Minibinder variants against a bacterial 4Fe-4S ferredoxin-type domain-containing protein

Target sequence: MGMFIRVDVDNSIVAKTPGLAEKLVEVCPVKIFALGKKAGAVAVVEENVDECTLCDLCMQACPQGIRVIKLYE

Starting minibinder: SVIDMRIINFKERAAFVERESIEIRQAKRNGTASQEEIDRVVKMIEALQIINKRDIKRIEKHAPKRYADDLVWLKEMRKIIAEWLKEVLN

Predicted starting complex, target first:
Amino acid sequence: MGMFIRVDVDNSIVAKTPGLAEKLVEVCPVKIFALGKKAGAVAVVEENVDECTLCDLCMQACPQGIRVIKLYE
Amino acid sequence: SVIDMRIINFKERAAFVERESIEIRQAKRNGTASQEEIDRVVKMIEALQIINKRDIKRIEKHAPKRYADDLVWLKEMRKIIAEWLKEVLN
Repeated sequence: MGMFIRVDVDNSIVAKTPGLAEKLVEVCPVKIFALGKKAGAVAVVEENVDECTLCDLCMQACPQGIRVIKLYE
Repeated sequence: SVIDMRIINFKERAAFVERESIEIRQAKRNGTASQEEIDRVVKMIEALQIINKRDIKRIEKHAPKRYADDLVWLKEMRKIIAEWLKEVLN
């Protein structure tokens, strides 16, 4: 977990859509997501979480399964 | 752009860390700060230093002329953030 950002992933939702895990890895400009151990899952790259630009691309790609939370408001 | 958004986010995070630094220093002077609270603020300042350093390097590498004024400001913030850390550890 970052000091400024928390990223919550629901992999049961991500895994429902073929190719969505790969899309999440691709869309993040700061590489917060990597392919997880289980097929169709993503892992959060914790050292990159505070790099988040708040661009919403991940939440647009998976609005039911990704949350990005500001810890400093 | 990514750089624009990183600068906006950095400004918001720096303002928050500044407030937290002032509050923890005041609590230390008053004897009301726990070591856990102090450690959390130290980690927060250190995370901001990491972000600051990465933002400077990215701008210097990819767009130093376009973001020249922001680069000057980020380098000044590097010094200011280091002072926050020094004061919290004091």

All structures and binding effects described here are computed, not measured.

The first mutant, E12D in helix 1, is predicted to bind about as tightly as the starting design. The binder's Glu12 forms a salt bridge with target Lys70 but lies near the like charge of Glu73. The shorter Asp12 has neither interaction and only grazes target Tyr72, so loss and relief may cancel. The starting design remains the template, which changes only when a mutant improves on it.

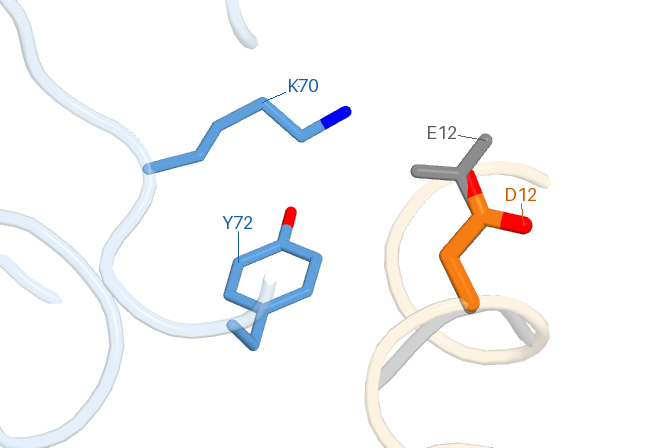
E12D beside target Lys70 and Tyr72, with the old side chain in gray, the new one in orange and target residues in blue. Only one of the repeated predictions is pictured each time, with dashes for its possible hydrogen bonds; the description keeps to bonds found in a majority of the models.

Pairing V2S in helix 1 with L48Q in helix 2 leaves predicted binding about the same. Ser2 gives up valine's contact with target Pro29 and just brushes Thr53, while Gln48 hardly reaches target Phe4, against which the leucine rests. The binder's Arg13 also loses its hydrogen bonds to the target backbone at Asp50 and Cys52. The contacts do not explain why these losses cost so little.

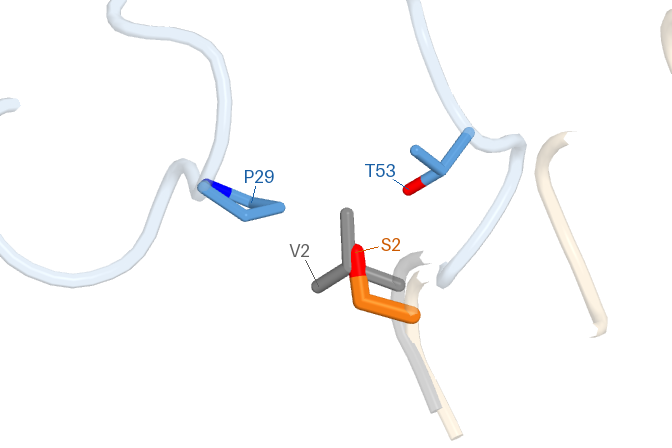
V2S with target Pro29 and Thr53.

K43R, in helix 2, is neither favored nor disfavored by the calculation. Lysine and arginine are both long and positively charged, and either lies against target Met3.

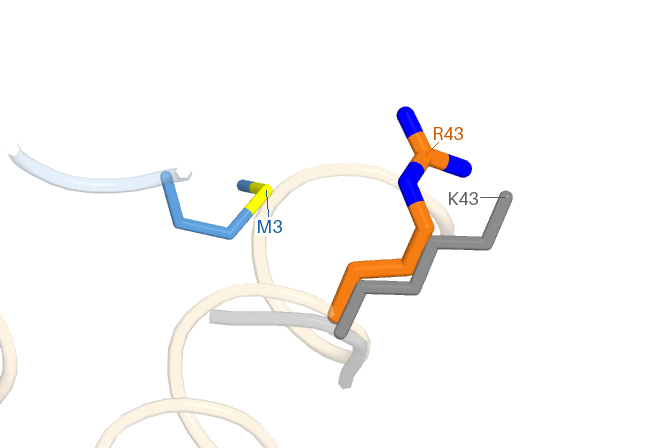
K43R next to target Met3.

On its own, V2S makes no appreciable difference to predicted binding. The contact with target Pro29 goes, Ser2 finds no lasting partner, and the binder's Asn9 loses its hydrogen bond to the backbone of target Thr53. This tip of helix 1 appears to contribute little.

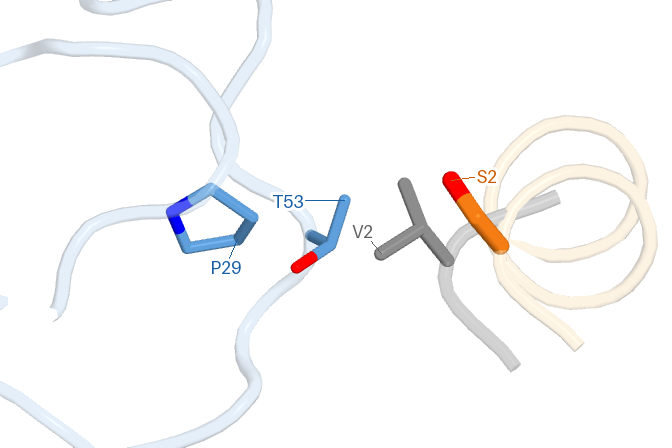
The single swap V2S near target Pro29 and Thr53.

With R6Y in helix 1, the prediction is again level with the template. Arg6 makes a salt bridge and a backbone hydrogen bond with target Glu51, whereas the tyrosine leans on target Val30 and Thr53. The binder's Arg13 adds a hydrogen bond to target Tyr72. The new contacts plausibly make up for the old ones.

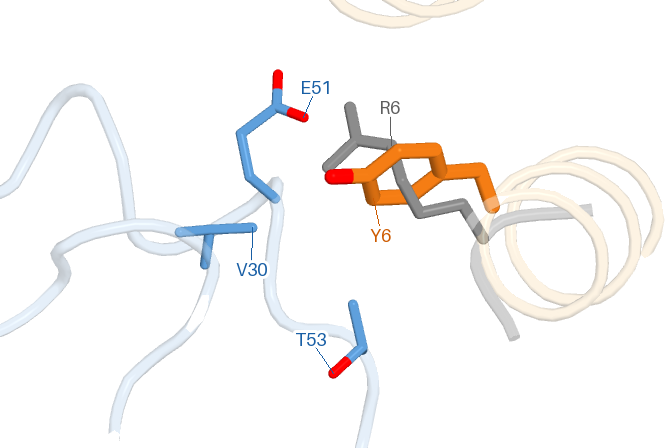
R6Y among target Val30, Glu51 and Thr53.

The calculation is indifferent to V2I. Although larger than the valine that sits against target Pro29, isoleucine only skims Pro29 and Thr53, so its extra carbon brings no closer fit.

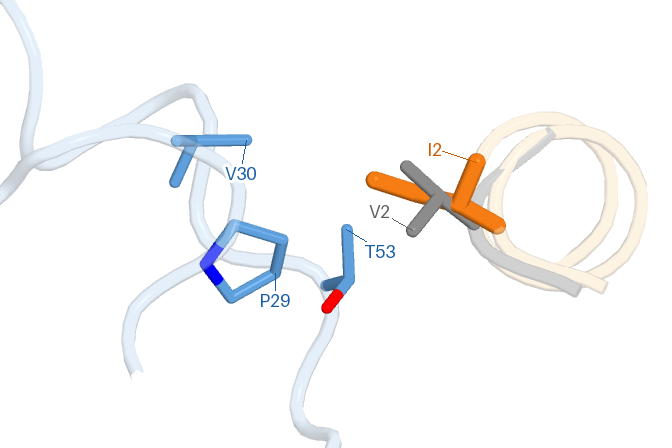
V2I with target Pro29, Val30 and Thr53.

A47M, in helix 2, is expected to bind much as the template does. Methionine keeps alanine's contacts with target Met3 and Phe4 and extends to Asp50. Elsewhere in the binder, Arg13 gains a hydrogen bond to target Tyr72, but Lys43 parts from target Met3, which may offset the gains.

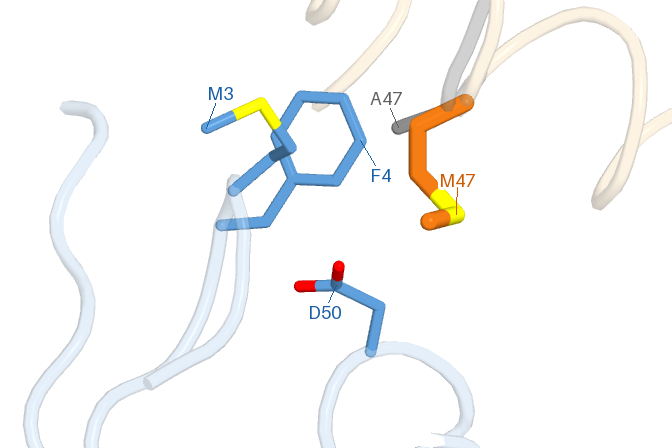
A47M facing target Met3, Phe4 and Asp50.

The mutant combining M5L in helix 1 with K65E in a loop is predicted to bind more tightly. Where Met5 only grazes target Thr53 and Leu54, Leu5 settles against Thr53. The binder's Arg13 gains the hydrogen bond to target Tyr72, while its Asn9 loses one to the backbone of target Cys52. Position 65 has no persistent target contact before or after. A better seat for the less flexible leucine is a plausible cause, but an indirect effect of the charge reversal cannot be excluded. Both swaps enter the template.

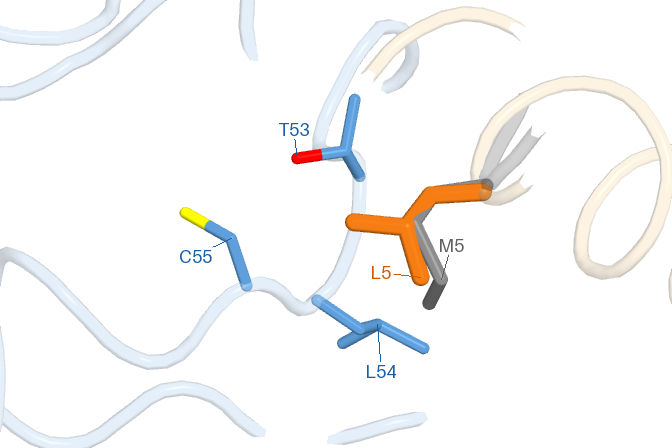
M5L beside target Thr53, Leu54 and Cys55.

R40E, in helix 2, is disfavored by the calculation and is not kept. In the template, Arg40 lies along target Met3, which the shorter glutamate scarcely reaches. The lost packing may be responsible, and added negative charge may also suit this acidic target poorly.

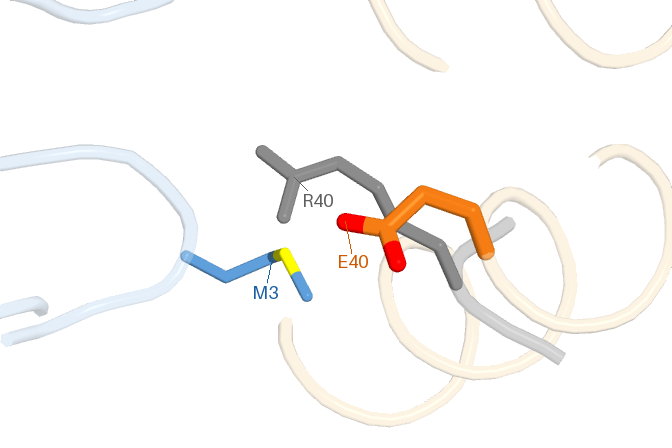
R40E near target Met3.

Together, R13A in helix 1 and R58G in helix 2 give a mutant predicted to bind far more weakly. It cannot be placed reliably on the target, so only the old contacts offer clues. Arg13 lies against target Phe4 and Tyr72 and hydrogen-bonds to Tyr72 and the backbone of Asp50 and Cys52, while Arg58 has no regular target partner. Removing the Arg13 network is the likelier cause, although glycine could also destabilize helix 2, and neither swap is tested alone.

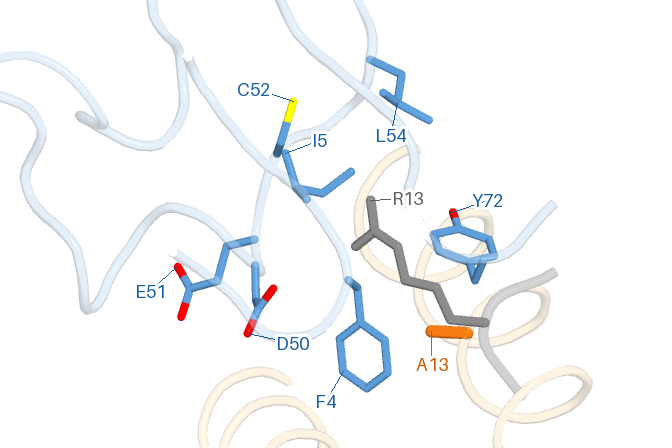
R13A surrounded by target Phe4, Asp50, Cys52, Tyr72 and their neighbors.

For A47Q, predicted binding holds steady. Ala47 touches only target Met3 in the current template, whereas glutamine also reaches Phe4 and Asp50 and hydrogen-bonds to the latter. As with methionine here, more contact brings no clear benefit, and alanine stays.

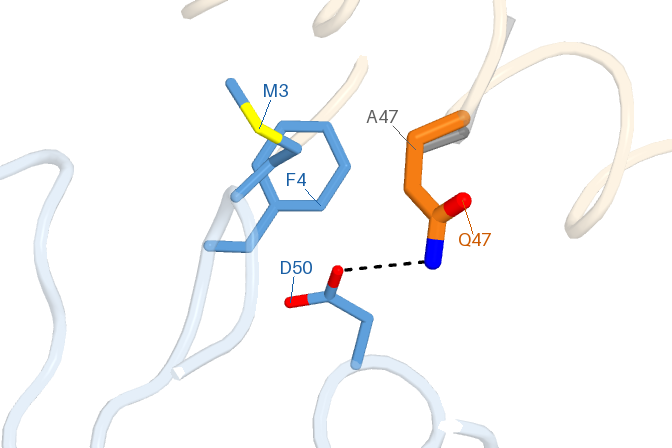
A47Q with target Met3, Phe4 and Asp50.

The L5Y mutant is predicted to bind more weakly than the template. Leucine's snug contact with target Thr53 becomes a glancing one, and the binder's Arg13 loses its hydrogen bond to target Tyr72. The aromatic ring, like the original methionine, seems to fit this spot less well than a compact branched chain.

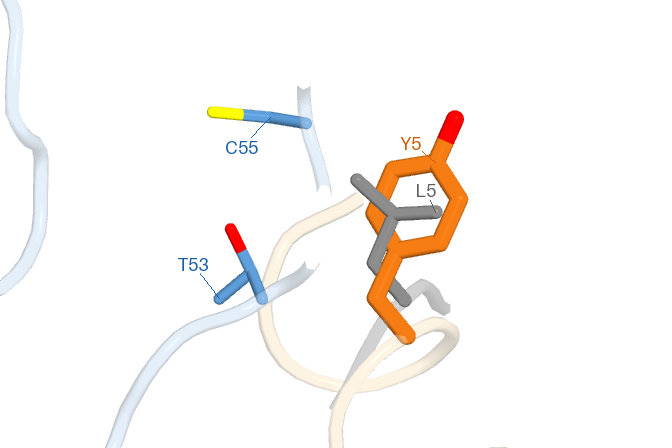
L5Y beside target Thr53 and Cys55.

The calculation strongly favors M44L, in helix 2. Met44 contacts target Phe4 alone, while Leu44 engages both Met3 and Phe4, and the binder's Val2 regains its contact with target Pro29. Leucine probably matches this hydrophobic patch better and gives up less side-chain freedom on binding. This mutant becomes the template.

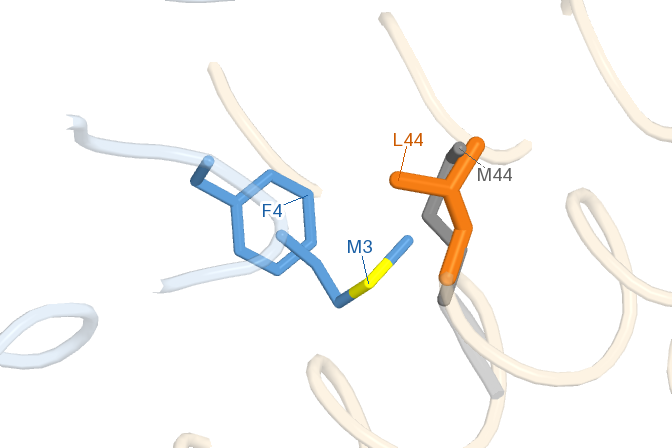
M44L against target Met3 and Phe4.

Two turns further along helix 2, I51L is predicted to tighten binding. Leucine retains isoleucine's contacts with target Phe4 and Asp50 and adds Glu51. The two side chains are the same size, so the gain may come from moving the branch away from the backbone, which alters reach and generally suits a helix. The swap is carried forward.

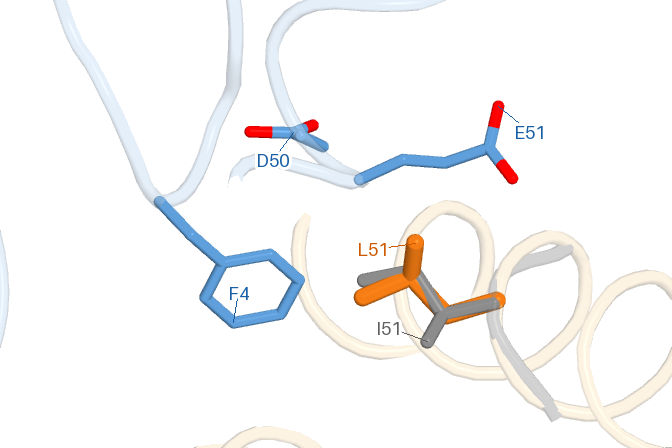
I51L with target Phe4, Asp50 and Glu51.

R6L comes out about even with the template in the calculation and is not adopted. The Arg6 salt bridge to target Glu51 gives way to leucine packing against target Thr53. The binder's Arg58 now pairs with that glutamate, perhaps compensating, although the binder's Asp55 also brings a like charge close to it.

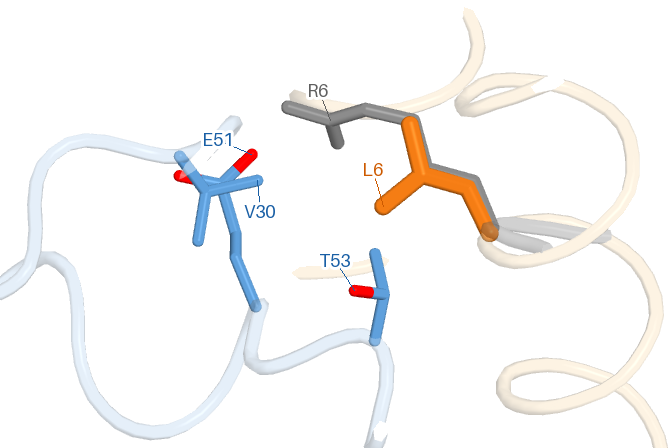
R6L near target Val30, Glu51 and Thr53.

Much weaker binding is predicted for L48F. Both leucine and phenylalanine contact target Phe4, but with the larger ring the binder's Ala47 loses its packing against Phe4, as do its Leu51 against target Glu51 and its Asn9 against target Thr53. The binder's Arg6 picks up contacts with those last two residues, apparently too little to compensate. The added bulk likely pushes the helices out of their close fit.

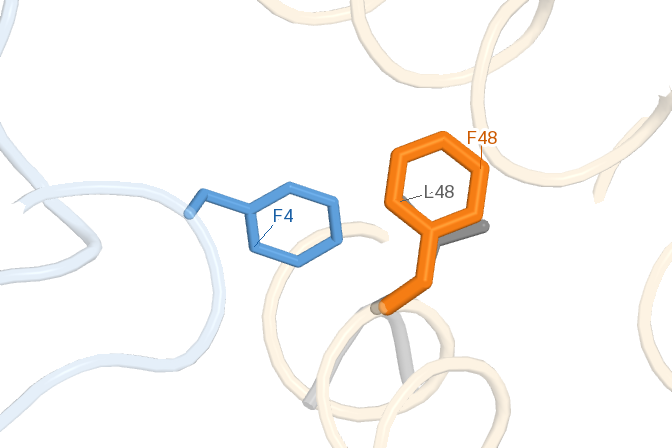
L48F facing target Phe4.

The double swap L44I and R54H, both in helix 2, is disfavored by the calculation. Ile44 keeps target Met3 but loses Phe4. Arg54 forms a salt bridge with target Glu51 and hydrogen-bonds to Asn48 and the backbone of Glu47, whereas the shorter, mostly neutral histidine only touches and hydrogen-bonds to Glu51. Either swap could account for the decline.

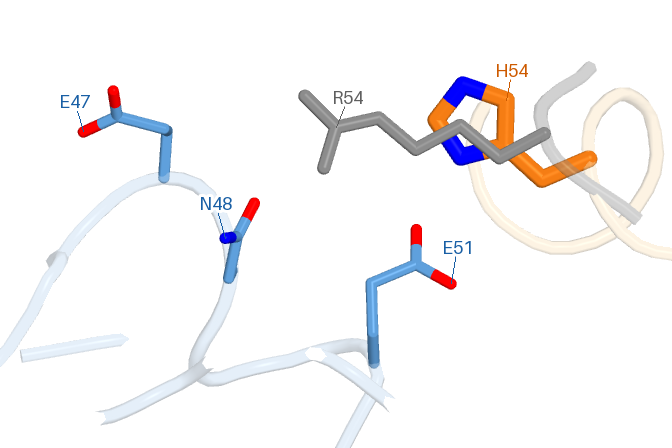
R54H with target Glu47, Asn48 and Glu51.

The best design overall carries M5L, M44L, I51L and K65E. It is predicted to bind far more tightly than the starting design, and its interface is modelled with confidence.

Final sequence: SVIDLRIINFKERAAFVERESIEIRQAKRNGTASQEEIDRVVKLIEALQILNKRDIKRIEKHAPERYADDLVWLKEMRKIIAEWLKEVLN

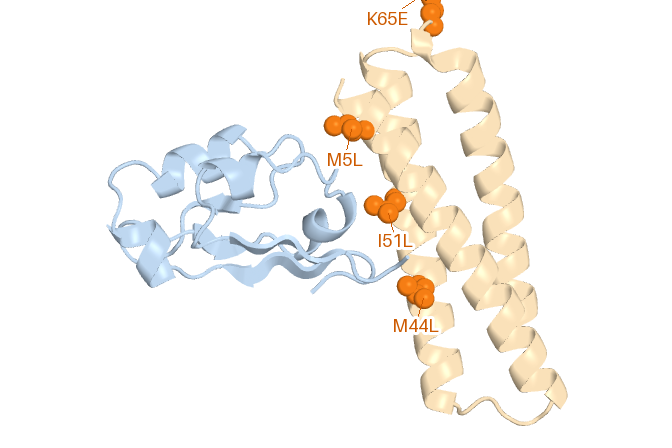
The whole final complex, with the target in pale blue, the binder in pale orange and side chains that differ from the start as orange spheres.

The predictions favor a binder that covers target Met3 and Phe4 and the nearby Asp50 and Glu51 with medium-sized aliphatic side chains, namely leucines at binder positions 44, 48 and 51. On helix 1, they prefer leucine to tyrosine at position 5, against target Thr53, and the binder's Phe16 and Val17, never varied, rest on target Tyr72 and Phe4. Arginines at binder positions 13 and 54 appear to be the polar anchors, long enough to hydrogen-bond to the target backbone, though each is replaced only alongside another swap.

Binder positions 2, 6, 12, 43 and 47 tolerate the alternatives tried without gaining from them. The calculations argue against aromatic bulk at 5 or 48, glutamate at 40 and, less certainly, isoleucine at 44 or shorter side chains at 13 and 54. Around target Phe4, they reward side-chain shape more than size.